The target was a demethylase from Prevotellaceae.

Target sequence: MASIVRNEKGFKVIKIDRDELQQAVGSPGICDFCSDTPKEGYYIAVLNSWRCPVCYHEWIKHATYHKEDKPIEERNYEYMKEQLENNRNR

Starting minibinder sequence: MEYTYELNAEILDANGNVKEILTGAEESKDESYIYQRAEMHHSWAVKSHYAFVASQKKPEEYRLVGDVKIFADGVLIDTLPVKGSLRKNN

Modelled complex:
């Protein structure tokens, strides 16, 4: 089941199982950075990217929050939440 | 210091013919901003590949190749690989 992930840098991140991601938005179910096929991954709203745990944790180490990206991040985050909620209500 | 990223990626068919060209570039004096924009465009290229192959009869015949290069005053300082394939194991 998808769950919100806290991080010290304030990015909006959702932990989503591959199966749920595929059901909710029709994803191919592969990491958007390295193409690995993890059972669980992290949706990074500011990047509109679902990444395996390794690629997510490497990204978050060096990522810097930029206020200019807040509107894009919020739009992507709300869209993904909506798709996940719609999928659960089936 | 002027930082830039340059996305140069291609979707190739099984014979190596270019079917799509994916490009993008931005510049800024803020290095961390350029890295974040580079990551956003990397994700865009990966998703563009998925969208392209979704319209094809044999999606496994295509692959995404390329990179996002990051420069400081024209000097290459980093390369983010862009790759993807839906080819089946055998």
């Amino acid at each position: 089941m998808a769950s919100i992930v806290r991080n010290e840098k304030g990015f909006k991140v959702i932990k989503i199982d591959r199966d749920e991601l595929q059901q909710a938005v029709g994803s191919p179910g592969i990491c958007d950075f390295c193409s690995d096929t993890p059972k669980e991954g992290y949706y990074i709203a500011v990047l509109n990217s679902w990444r395996c745990p390794v690629c997510y944790h490497e990204w978050i180490k060096h990522a810097t929050y930029h206020k200019e990206d807040k509107p894009i991040e919020e739009r992507n985050y709300e869209y993904m939440k909506e798709q996940l909620e719609n999928n659960r209500n089936r | 210091m002027e930082y830039t990223y340059e996305l140069n990626a291609e979707i190739l068919d099984a014979n190596g013919n270019v079917k799509e060209i994916l490009t993008g570039a931005e510049e800024s004096k803020d290095e961390s901003y350029i890295y974040q924009r580079a990551e956003m465009h990397h994700s865009w290229a990966v998703k563009s590949h998925y969208a392209f192959v979704a319209s094809q009869k044999k999606p496994e015949e295509y692959r995404l190749v390329g990179d996002v290069k990051i420069f400081a005053d024209g000097v290459l300082i980093d390369t983010l690989p862009v790759k993807g394939s839906l080819r089946k194991n055998n």

Every structure and binding outcome described here was computed rather than measured.

## Variant 1: I21T and S43G

In the starting binder, I21 on strand 2 made no lasting target contact, while S43 on helix 1 hydrogen-bonded to target S49. In the presence of I21T and S43G, predicted binding appeared unaffected, so the start remained the working design. G43 only grazed target S49, but binder K83 gained a backbone hydrogen bond to target S35 and binder L86 met target P28, perhaps offsetting the loss.

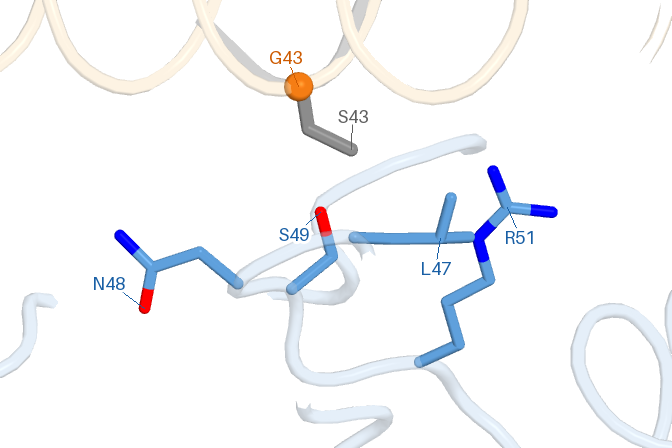
S43G near target L47, N48, S49 and R51, with the old side chain gray, the new residue orange and target residues blue. The close-ups each come from a single predicted structure, whose polar contacts are dashed; the discussion ignores those that don't recur across predictions.

## Variant 2: E39Y and M40L

On the binder helix, E39 formed a salt bridge with target R51 and lay against target L47 and W59; binder M40 also touched that leucine. Predicted affinity with E39Y and M40L declined from the working design. The complex could not be modelled reliably. Losing the charge pair was a plausible cause, though neither mutation was tested alone.

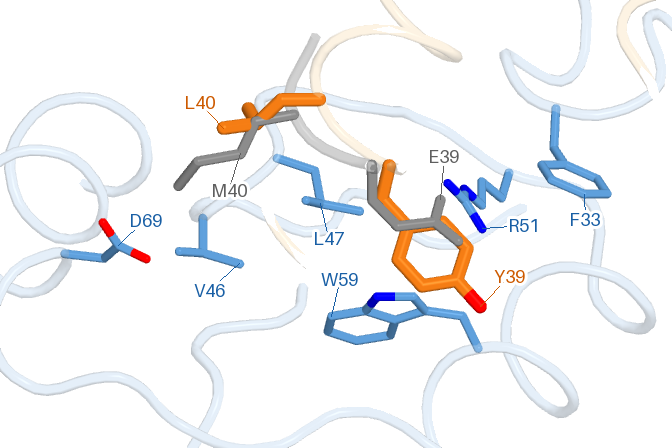
E39Y and M40L among target F33, V46, L47, R51, W59 and D69.

## Variant 3: I21T

Binder I21, which had no stable target partner, was next mutated alone. After I21T, the binder was predicted to hold on about as tightly as the working design, which was retained. Its placement on the target was uncertain, so no contacts could be interpreted.

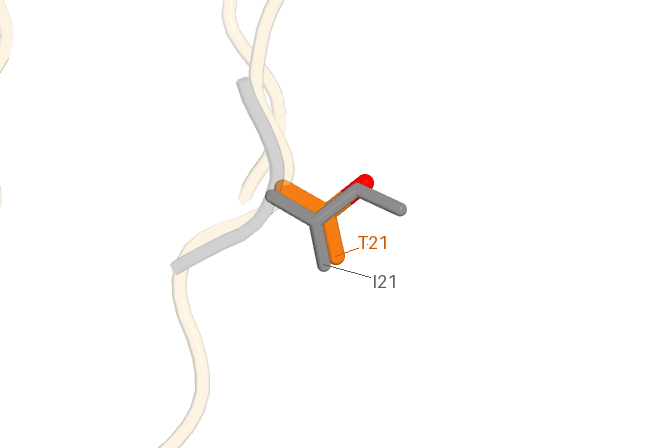
I21T, with no target residue near enough to draw.

## Variant 4: Y5L

Binder Y5, on strand 1, also lacked a steady target contact. With Y5L included, the binder was expected to underperform the working design. No dependable binding arrangement emerged. The contacts did not explain the decline, although the aromatic ring may have supported the binder's own fold.

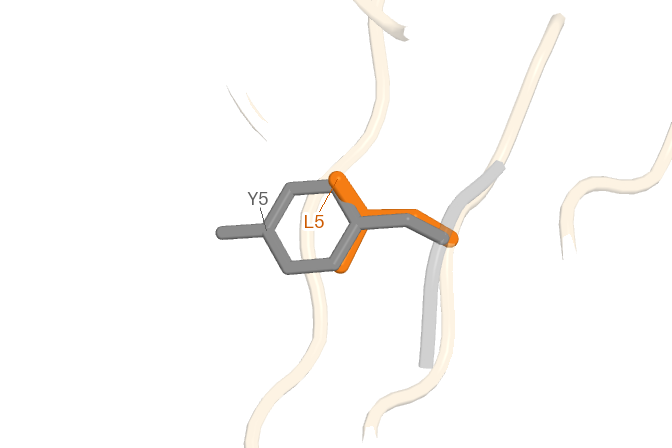
Y5L, with no target residue in drawing range.

## Variant 5: D30T and S43Q

Binder loop residue D30 brushed target H66, and binder S43 hydrogen-bonded to target S49. In the presence of D30T and S43Q, modelled binding appeared diminished. The binder's position became uncertain. Glutamine may have been too bulky so near the target, but the loop mutation could also have been responsible.

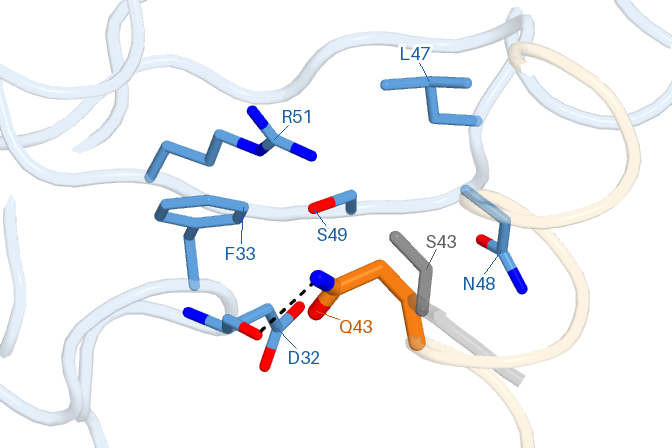
S43Q near target D32, F33, L47, N48, S49 and R51.

## Variant 6: M40I

Binder M40 rested against target L47. Computed affinity with M40I showed no real departure from the working design, which stayed in place. Isoleucine kept the same contact, suggesting that either hydrophobic side chain served here.

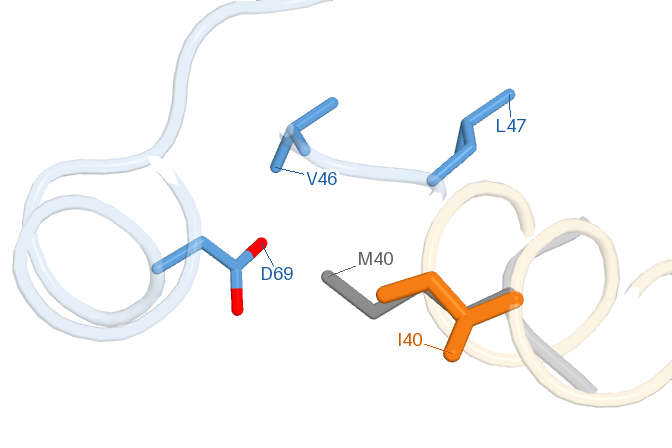
M40I beside target V46, L47 and D69.

## Variant 7: Y35H

Y35 lay on the binder helix without consistently touching the target. After Y35H, the predicted grip was about as tight as the working design's, and the mutation was not kept. Histidine found no partner either, which probably explained the tolerance.

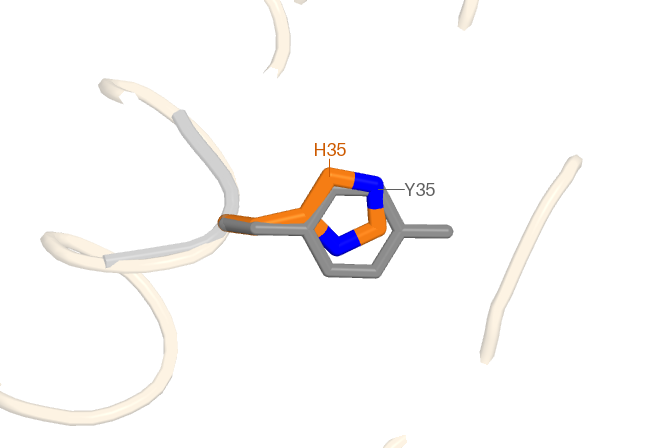
Y35H, with no target residue close enough to show.

## Variant 8: S43G and K58E

Binder S43 hydrogen-bonded to target S49, whereas binder K58 sat in a loop without lasting target contact. With S43G and K58E included, the binder was expected to outbind the working design by a wide margin, and both mutations were carried forward.

G43 lightly touched target L47 and S49. Binder Y50 gained contact with target D32, and binder L86 with target P28. Meanwhile, binder Q36 lost its hydrogen bond to target D69, and binder K47 its packing against target N48. Glycine may have let the helix settle differently, and the charge reversal may have altered longer-range electrostatics. However, S43G had brought no gain alongside I21T, and K58E was never tried alone, so neither could take sole credit.

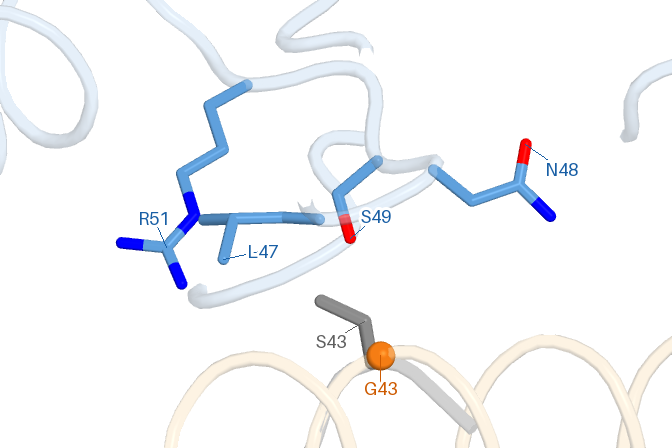
S43G facing target L47, N48, S49 and R51.

## Variant 9: S32T and M40I

On the binder helix, S32 touched target T64 and hydrogen-bonded to target H66, while M40 met target L47. In the presence of S32T and M40I, predicted binding appeared enhanced, and this became the working design. T32 preserved serine's contacts, and I40 reached target V46 as well as L47. Broader hydrophobic packing may have helped, but M40I alone had been neutral earlier, so threonine or the changed background may also have mattered.

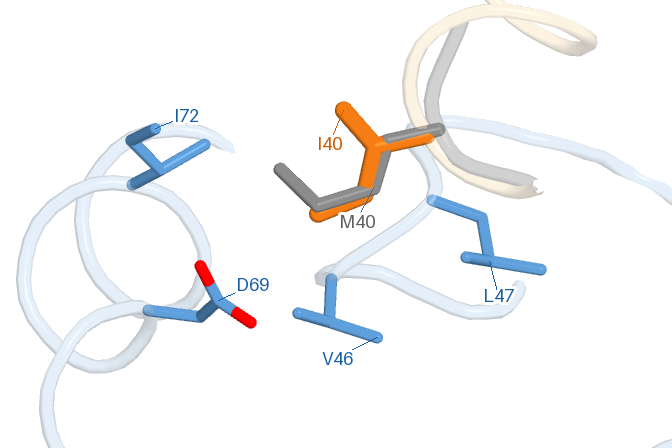
M40I amid target V46, L47, D69 and I72.

## Variant 10: I21T

Binder I21 still had no regular target partner. Predicted affinity with I21T stayed level with the working design, which was left unchanged. Threonine also made no stable contact, consistent with a position outside the interface.

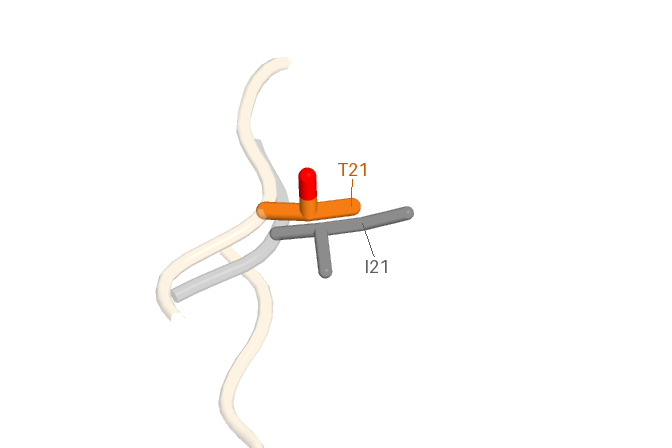
I21T, too far from the target for any of its residues to be drawn.

## Variant 11: Q36V and K47T

Binder Q36 lay against target H66. Farther along the helix, K47 formed a salt bridge with target D32 and a hydrogen bond to the backbone of target N48. After Q36V and K47T, the binder was predicted to hold on far more loosely than the working design. It could not be placed with confidence. Both replacements were short, branched residues that may have failed to reach these partners or weakened the helix; their effects could not be separated.

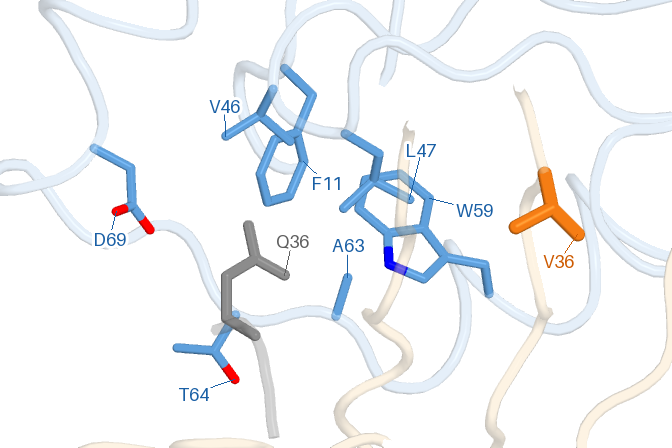
Q36V laid onto the earlier design's pose, near target residues including V46, L47, W59, T64 and D69.

## Variant 12: L86W

Binder L86, on strand 4, rested on target P28. With L86W included, the binder was expected to fall far short of the working design. Tryptophan still touched the proline, and binder K47 regained packing against target N48, so the contacts did not explain the drop. The large ring may have been hard to accommodate.

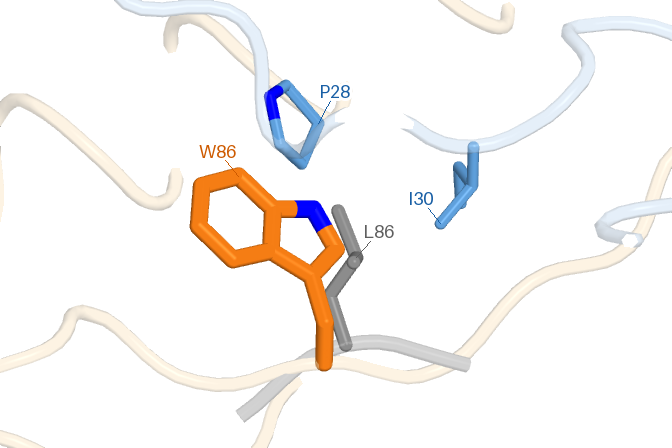
L86W beside target P28 and I30.

## Variant 13: G84M

Also on strand 4, binder G84 only skimmed target S35. In the presence of G84M, computed binding appeared enhanced, and the mutation joined the working design. Methionine reached target I30 and D32, while binder K47 regained packing against target N48. The flexible, nonpolar side chain probably filled space that glycine had left empty.

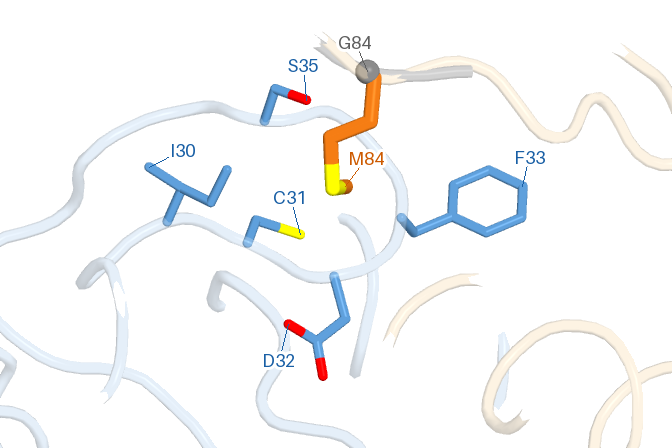
G84M near target I30, C31, D32, F33 and S35.

## Variant 14: Y50K

On the binder helix, Y50 covered target P28, I30 and D32 and hydrogen-bonded to the aspartate. Modelled affinity with Y50K roughly matched the working design, so tyrosine stayed. Lysine kept the contact with target P28 and formed a salt bridge with target D32, but binder K47 lost its own bridge to that residue. One charge pair seemed simply to replace another.

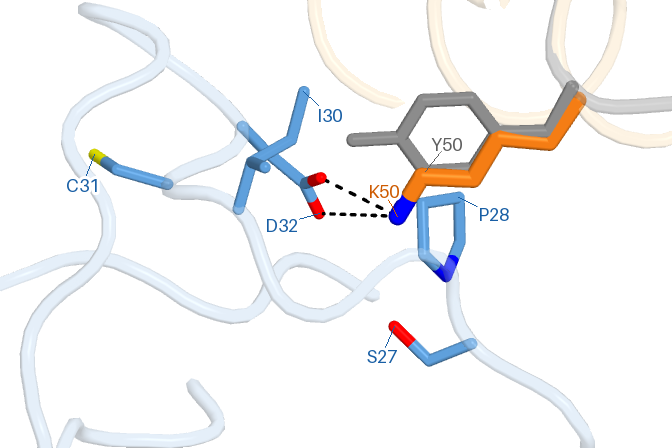
Y50K near target S27, P28, I30, C31 and D32.

## Variant 15: Q36G

Binder Q36 leaned against target H66. After Q36G, the predicted hold on the target was far looser than the working design's. No reliable complex was obtained. Glycine removed the contacting side chain and may also have destabilized this part of the helix.

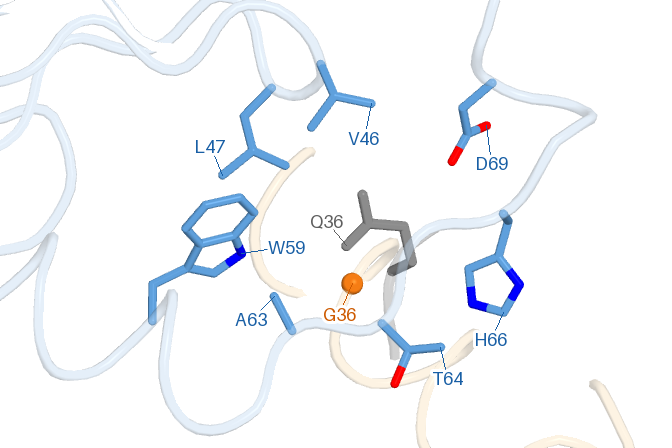
Q36G among target residues including V46, L47, W59, H66 and D69.

## Variant 16: H49F

H49, on the binder helix, made no persistent target contact. With H49F included, the binder was expected to outbind the working design, and the mutation was kept. Phenylalanine made no such contact either, leaving the gain unexplained by the interface. Better packing within the binder was one possibility.

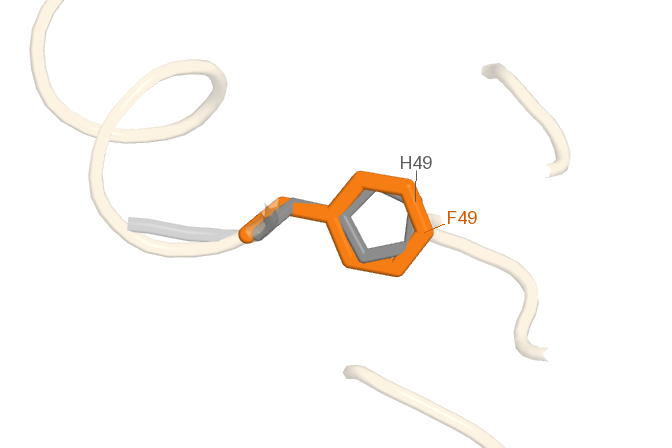
H49F, with no target residue near enough to appear.

## Variant 17: I40V and K47R

By this stage binder I40 touched target V46 and D69, while binder K47 formed a salt bridge with target D32 and lay against target N48. In the presence of I40V and K47R, predicted binding appeared greatly diminished. V40 touched target L47 instead, while R47 retained lysine's contacts and added a hydrogen bond to the backbone of target N48. Valine may have underfilled its site, or arginine may have fitted poorly; the added hydrogen bond did not ensure a gain.

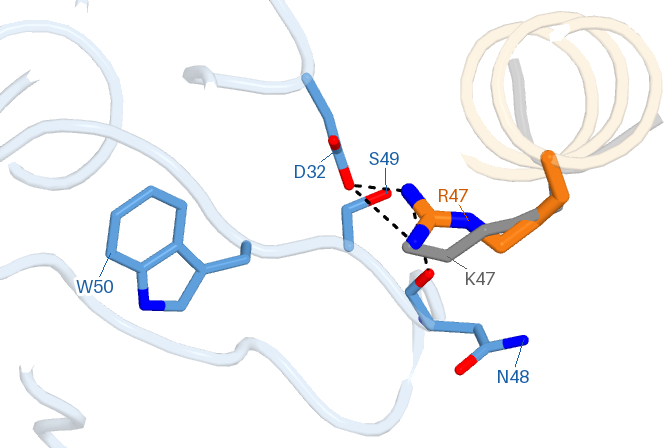
K47R beside target D32, N48, S49 and W50.

## The final design

The best design combined S32T, M40I, S43G, H49F, K58E and G84M. It was predicted to bind far better than the start, with a confidently modelled interface.

Final sequence: MEYTYELNAEILDANGNVKEILTGAEESKDETYIYQRAEIHHGWAVKSFYAFVASQKEPEEYRLVGDVKIFADGVLIDTLPVKMSLRKNN

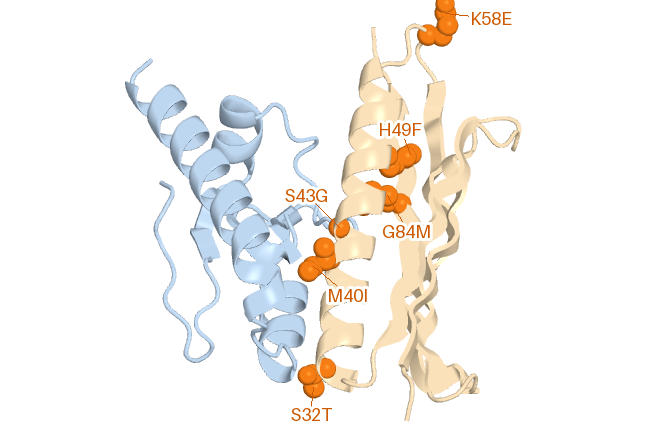
The final complex, with the target pale blue, the binder pale orange and side chains that differ from the start as orange spheres.

The predictions favored an interface carried mainly by the binder helix. At one end, a small hydroxyl-bearing residue at position 32, aromatic Y33 and the glutamine at 36 gathered around target H66. In the middle, hydrophobic I40 met target V46, and binder H42 met target F33. Complementary charges lined the helix, with binder R37, E39 and K47 pairing with target D69, R51 and D32, respectively. Position 43 was best kept small, and position 50 accepted tyrosine or lysine.

Strand 4 extended the interface with nonpolar side chains: binder P81 against target F33, M84 against target I30 and D32, and L86 against target P28. Away from direct contact, the predictions favored binder F49, and E58 in combination with G43.

They disfavored removing the side chain at binder position 36, enlarging 86 to tryptophan and replacing Y5 with leucine. Every variant that altered binder E39 or K47 also fared worse, although each carried a second mutation, so preserving both was the cautious choice.